Q: The target is a glyoxalase/fosfomycin resistance/dioxygenase domain-containing protein from Paenibacillaceae.

Target sequence: MSEQQSKINSPISGGVPAVFVHVKDLKLSIQWYSHLLGLSATDTNPSTFYIFRLENGANIFLVQSNEVTPSPHVLFSLPTPNLEQALQFFEQNLIEIVKEDEETIHFKDPDGNIVMACNI

Starting minibinder: SRKMTREELRQMALEALGEVENPEEEKLLDGLVDAVNNAFADDEEPTEEEYRQHARTMAGYILSERARKNQ

Predicted structure:
Amino acid sequence: MSEQQSKINSPISGGVPAVFVHVKDLKLSIQWYSHLLGLSATDTNPSTFYIFRLENGANIFLVQSNEVTPSPHVLFSLPTPNLEQALQFFEQNLIEIVKEDEETIHFKDPDGNIVMACNI
Amino acid sequence: SRKMTREELRQMALEALGEVENPEEEKLLDGLVDAVNNAFADDEEPTEEEYRQHARTMAGYILSERARKNQ
Repeated sequence: MSEQQSKINSPISGGVPAVFVHVKDLKLSIQWYSHLLGLSATDTNPSTFYIFRLENGANIFLVQSNEVTPSPHVLFSLPTPNLEQALQFFEQNLIEIVKEDEETIHFKDPDGNIVMACNI
Repeated sequence: SRKMTREELRQMALEALGEVENPEEEKLLDGLVDAVNNAFADDEEPTEEEYRQHARTMAGYILSERARKNQ
């Protein structure tokens, strides 16, 4: 279980410091993601970028873009301690659910980016 | 003992990036620096590794945009 054999010769470190989420309306998406993550909405008025610092050290960078071409596949995942409560939250807030099973819920942000809530 | 200044953070990002090539990249850099700077509370003292992670992230984004536009 040593990464010496494969890792020593790579300039790429493990970890995912950021996911970049392209959005057409930065102010809208700040509010939407703040609500999703249980954070207070900011009263700043950024023009191009906004960052959510997550407790695990990762970051979500919202990027204002005139062109958003969402993939039909999951862009990234977020943990939930309780999928049943997450489902209720999504339904109560009219968040579009794409797919669900016993371990995950796939849902869309306002631009159609697909995010996966998973119990971990 | 304190949060880096905006200009210290900008310099760290420039060291990772090398050189800004045009005014559009300057706008991207300044927007990213502002976003990172605003993500820390004023009384927060982030670790040097947290700052370097953000500096690399900012530089990487700009380099990715540069490569995409030069195709």

A: All structures and binding effects here are computed predictions, and confirming them would take experiments.

Q: The first step changes binder alanine 35 to valine and tyrosine 61 to isoleucine. Ala35, in helix 2, rests against target Phe49 and Ile51, and Tyr61, in helix 3, against target Phe20 and Phe49. What happens?

A: The pair is predicted to diminish binding sharply, so the start remains the working design. No reliable bound arrangement emerges. Valine may crowd a tight spot, or isoleucine may fail to replace aromatic packing.

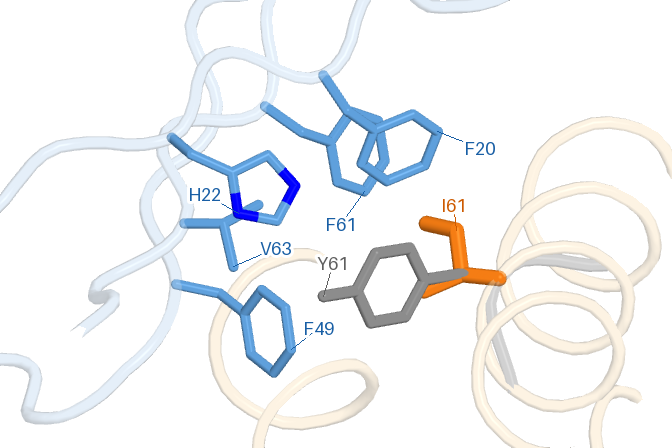
Tyrosine 61 to isoleucine overlaid on the earlier pose, with the old side chain gray, the new one orange, and target residues, including Phe20 and Phe49, blue. Here and below, any dashes link polar atoms that lie close in one sampled model; the text follows the consensus of the predictions, so the two can differ.

Q: Binder Phe40 leans on target Arg53, and the loop residue Glu44 forms a salt bridge with it. What about phenylalanine 40 to valine and glutamate 44 to aspartate?

A: Predicted binding is about level, and neither change is kept. Aspartate preserves the bridge while valine only grazes the arginine, suggesting that the ring is dispensable here.

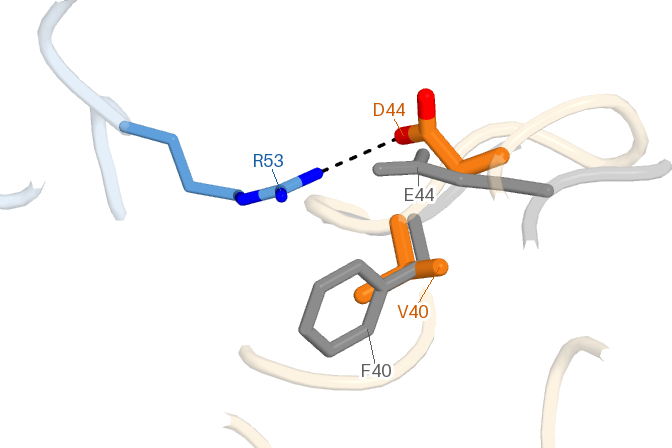
Glutamate 44 to aspartate and phenylalanine 40 to valine, beside target Arg53.

Q: And leucine 28 to glutamate with alanine 35 to leucine? Both original residues touch target Phe49.

A: The modelled interface deteriorates greatly, leaving the binder's placement uncertain. A charge beside the aromatic ring could be costly, as could extra bulk at position 35.

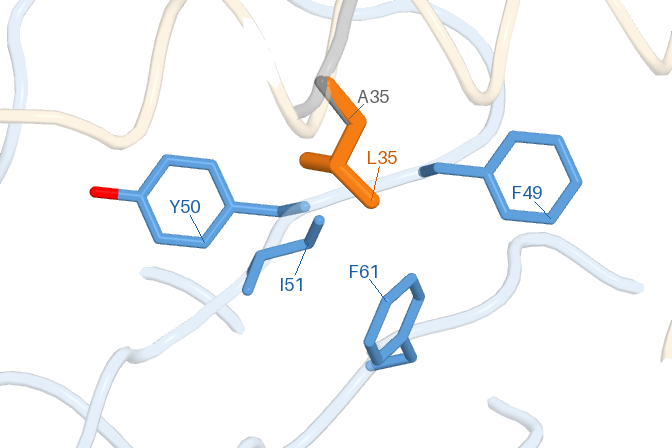
Alanine 35 to leucine overlaid on the earlier pose, near target Phe49 and Ile51.

Q: Next come alanine 35 to methionine and glutamine 53 to histidine. Binder Gln53 touches target Pro17 and hydrogen-bonds to the backbone of target Gly57.

A: This is a much poorer predicted binder, with no dependable pose. Three larger replacements for Ala35 now accompany large losses, which suggests limited room, although each comes with a second change.

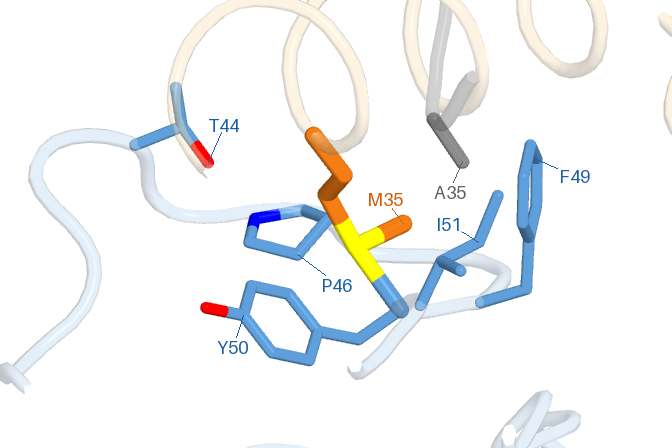
Alanine 35 to methionine, near target Phe49, Tyr50 and Ile51.

Q: What of glutamate 44 to tyrosine and glutamine 53 to methionine, replacing the partners of target Arg53 and Gly57?

A: Together they are predicted to diminish binding. The new contacts are uncertain, but methionine cannot reproduce glutamine's side-chain hydrogen bonding, which may contribute.

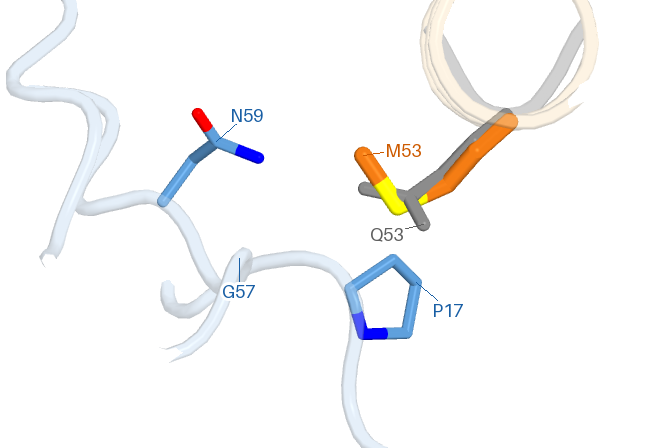
Glutamine 53 to methionine, with target Pro17, Gly57 and Asn59.

Q: In helix 3, binder His54 skims target Asn59 and Phe61, while Thr57 sits against target Phe20 and Phe61. How do histidine 54 to asparagine and threonine 57 to tyrosine fare?

A: The modelled interface deteriorates, and the binder has no clear placement. Tyrosine may be too large for the space threonine occupies, though its effect is not isolated.

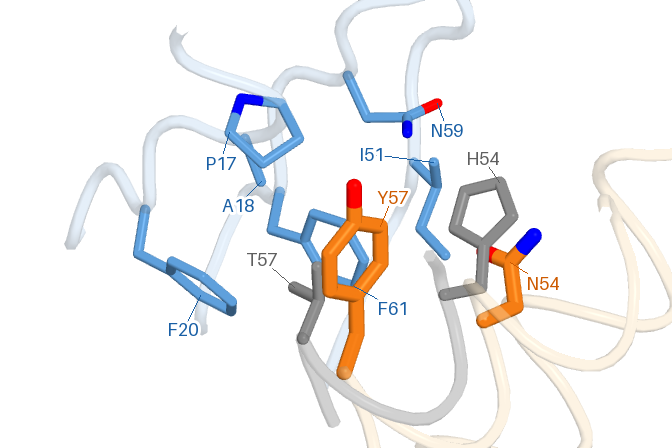
Threonine 57 to tyrosine and histidine 54 to asparagine, near target Phe20, Asn59 and Phe61.

Q: Suppose the changes are leucine 32 to asparagine and glutamate 44 to lysine. Binder Leu32 contacts target Phe49 and Phe61, and Glu44 pairs with target Arg53.

A: Predicted binding hardly moves, so the working design is still the start. Asn32 only brushes Phe49, Lys44 has no lasting contact, and some packing on target Ile51 and Pro17 is lost. In possible compensation, binder Asp43 takes over the salt bridge, and His54 engages target Ile51 and Asn59.

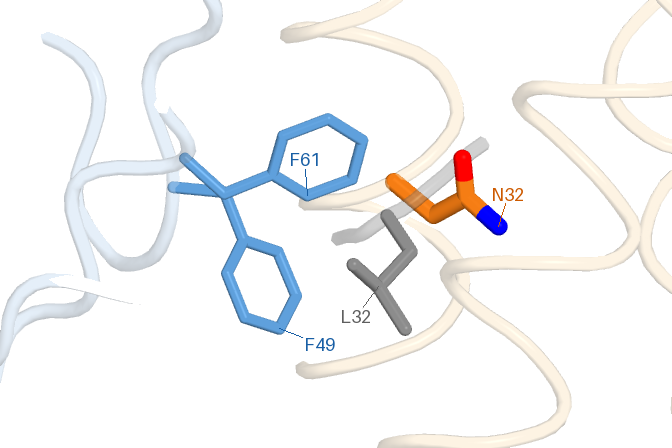
Leucine 32 to asparagine, beside target Phe49 and Phe61.

Q: What about alanine 13 to glycine and glycine 31 to aspartate? Binder Ala13, in helix 1, has no stable target contact, and Gly31, in helix 2, just reaches target Phe49.

A: This step is predicted to boost binding greatly, and both changes enter the working design. Asp31 hydrogen-bonds to target Thr48 and lies against Thr48 and Phe49. Binder Asp43 replaces Glu44 in bridging to target Arg53, and His54 hydrogen-bonds to target Asn59. Asp31's new polar contact is a plausible cause, but an indirect effect of Gly13 cannot be excluded.

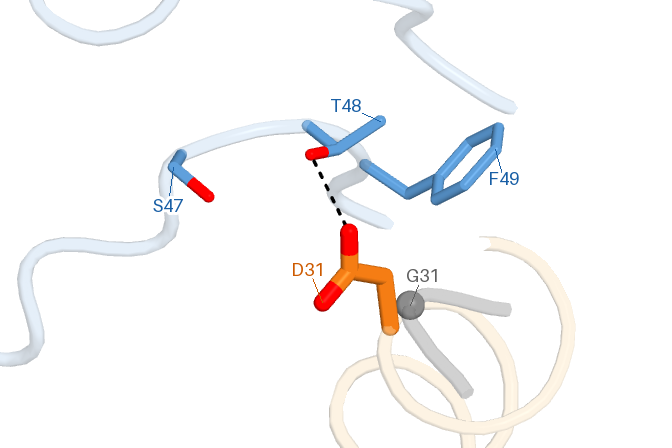
Glycine 31 to aspartate, with target Ser47, Thr48 and Phe49.

Q: Binder Glu44 now lacks a steady partner, and His54 has that bond to target Asn59. What follows from glutamate 44 to proline and histidine 54 to methionine?

A: The modelled interface improves, and both are carried forward. Met54 nestles against target Arg53, Asn59 and Phe61, while binder Asn38 gains packing and a hydrogen bond with target Thr42. Flexible, nonpolar methionine may fill this site better. Pro44 stays off the target but might stiffen the loop.

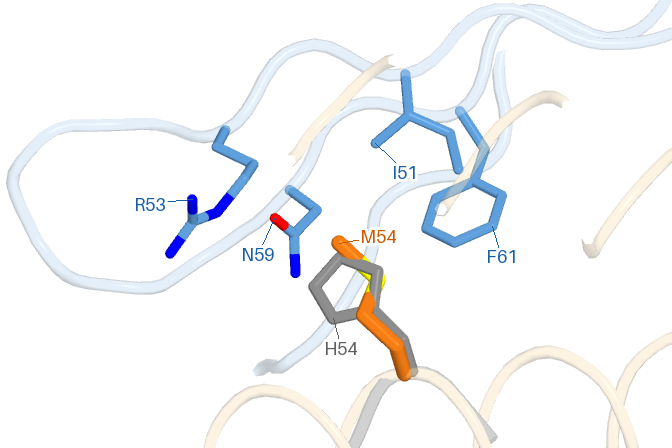
Histidine 54 to methionine, among target Ile51, Arg53, Asn59 and Phe61.

Q: And phenylalanine 40 to aspartate with tyrosine 61 to tryptophan? The first ring meets target Arg53, the second target Phe20 and Phe49.

A: That gives a far poorer predicted binder, without a trustworthy pose. Tryptophan may be too bulky, or aspartate may sit badly near the binder's other acidic residues.

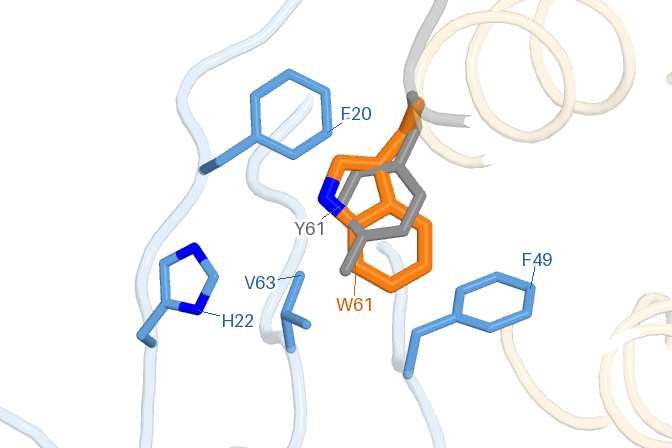
Tyrosine 61 to tryptophan, near target Phe20, His22, Phe49 and Val63.

Q: How about phenylalanine 40 to glutamine and glutamine 53 to lysine, altering the contacts with target Arg53, Pro17 and Gly57?

A: The modelled interface deteriorates markedly. Neither new side chain holds on to the target. Binder Pro44 gains a backbone hydrogen bond to Arg53, but the Asp43 bridge and Asn38 contacts disappear, so the damage seems to spread beyond the changed sites.

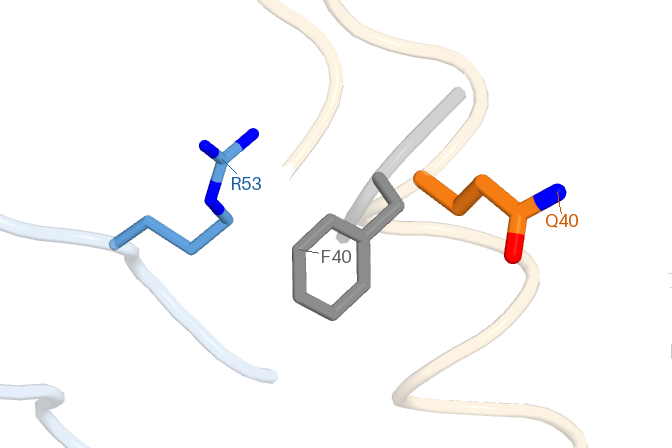
Phenylalanine 40 to glutamine, beside target Arg53.

Q: Binder Glu19 is a loop residue with no regular target contact, whereas Glu50 forms a salt bridge with target Arg53. What if each changes to glutamine?

A: Predicted binding is essentially unchanged, and the working design stays. Gln50 scarcely reaches the arginine, while binder Asp31 adds a hydrogen bond to target Ser47. The remaining bridge from Asp43 may suffice.

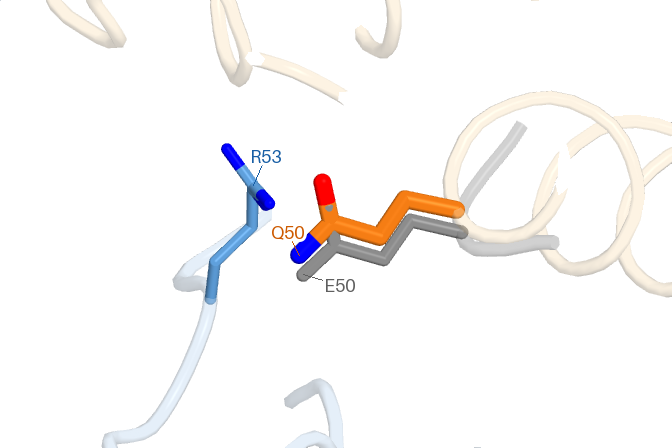
Glutamate 50 to glutamine, beside target Arg53.

Q: Consider aspartate 31 to methionine and asparagine 38 to methionine. The originals hydrogen-bond to target Thr48 and Thr42, respectively.

A: The result is a poorer predicted binder. Met31 still lies against target Thr48 and Phe49, and Met38 meets target Thr44 and Tyr50. Both hydrogen bonds are gone, and nonpolar contact apparently does not make up for them.

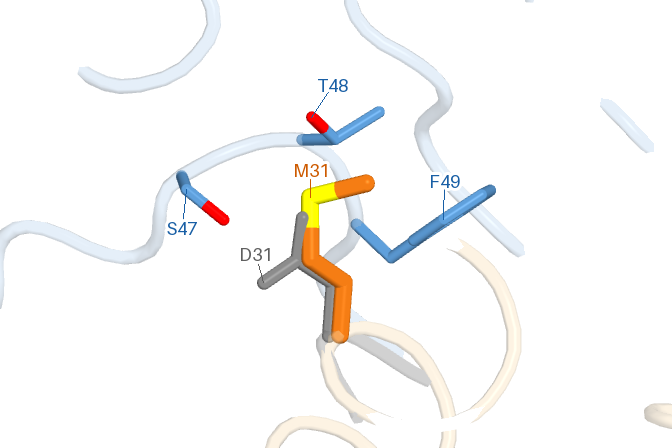
Aspartate 31 to methionine, with target Ser47, Thr48 and Phe49.

Q: Binder Val36 touches target Ile51, and Asp43 pairs with target Arg53. What do valine 36 to threonine and aspartate 43 to tyrosine do?

A: They are predicted to diminish binding substantially. Thr36 hardly meets Ile51, and Tyr43 rests on Arg53 without a charge pair. Binder Asn38 also loses target Thr42, and Met54 loses Arg53. Weaker hydrophobic packing and the missing bridge may both matter.

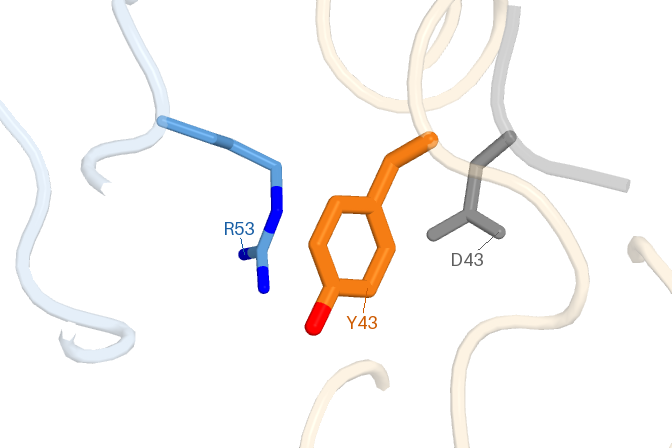
Aspartate 43 to tyrosine, beside target Arg53.

Q: What about aspartate 31 to serine, at target Thr48 and Phe49, with phenylalanine 40 to threonine, at target Arg53?

A: The modelled interface deteriorates severely. Ser31 keeps only Phe49, and Thr40 makes little contact. Binder Asp43 loses its bridge, Gln53 its hydrogen bond, and Met54 its contact with target Asn59, though Pro44 gains a backbone bond to Arg53. Since similarly sized valine is tolerated at position 40 in an earlier step, the lost Thr48 bond or threonine's polarity may be responsible.

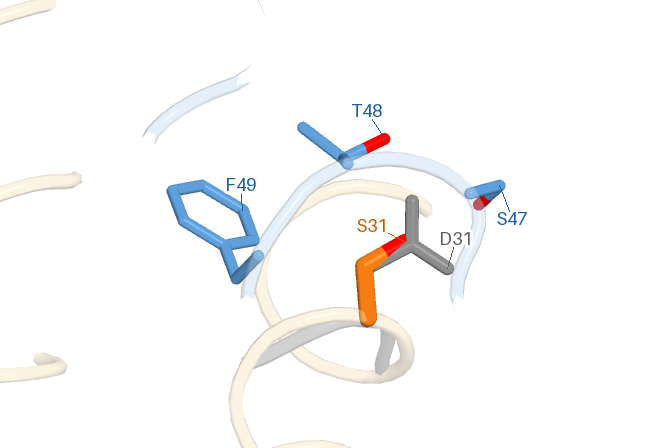
Aspartate 31 to serine, with target Ser47, Thr48 and Phe49.

Q: And glutamine 53 to tryptophan with methionine 54 to asparagine? Binder Gln53 contacts target Pro17 and Gly57, and Met54 covers target Arg53, Asn59 and Phe61.

A: This variant is a much poorer predicted binder. Trp53 retains Pro17 but loses the backbone bond, and Asn54 makes only glancing contacts. Binder Leu32 and Val36 lose target Phe61 and Ile51, respectively, suggesting a looser hydrophobic center.

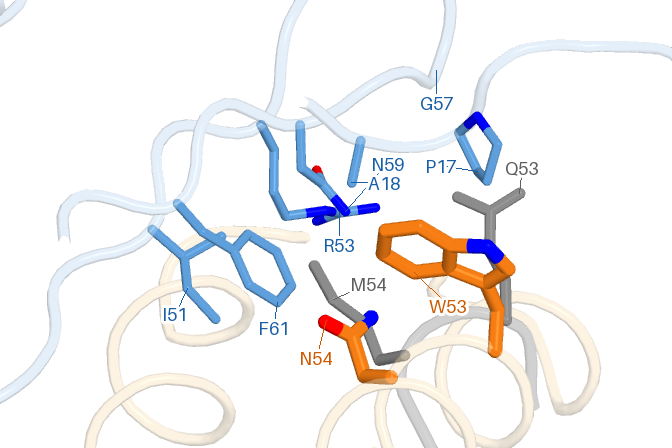
Methionine 54 to asparagine and glutamine 53 to tryptophan, near target Pro17, Gly57, Asn59 and Phe61.

Q: Which design comes out best overall?

A: The one combining alanine 13 to glycine, glycine 31 to aspartate, glutamate 44 to proline and histidine 54 to methionine. It is a far better predicted binder than the start, with a confidently modelled interface.

Final sequence: SRKMTREELRQMGLEALGEVENPEEEKLLDDLVDAVNNAFADDPEPTEEEYRQMARTMAGYILSERARKNQ

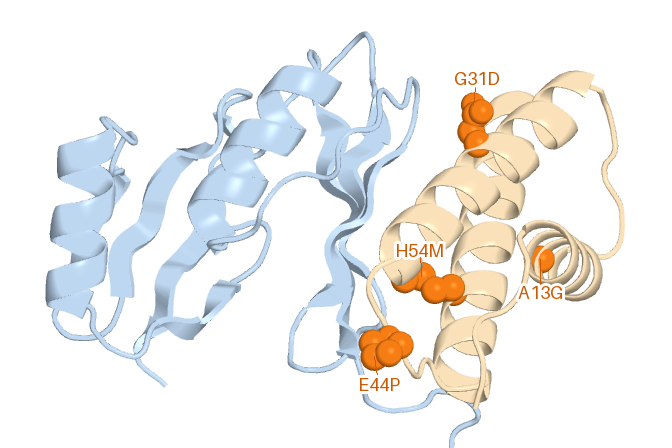
The final complex, with the target pale blue, the binder pale orange, and side chains that differ from the start as orange spheres.

Q: What does this target want from a binder?

A: The predictions favor two helices covering target Phe20, Phe49, Ile51 and Phe61. The binder does this with nonpolar Leu28, Leu32, Val36 and Met54, aromatic Tyr61, and compact Ala35, Ala39 and Thr57.

Around that patch they favor polar partners: binder Asp31 for target Thr48, Asn38 for target Thr42, and Gln53 for the backbone of target Gly57. Target Arg53 appears to prefer an acidic partner such as binder Asp43, with a nonpolar neighbor at binder position 40. Binder positions 32, 44 and 50 show some tolerance.

The predictions argue against more bulk at binder position 35 or 57, charge at 28, polar residues at 36 or 40, and replacing Asp31, Asp43, Gln53, Met54 or Tyr61. Because every step pairs two changes, each single-position preference remains an inference.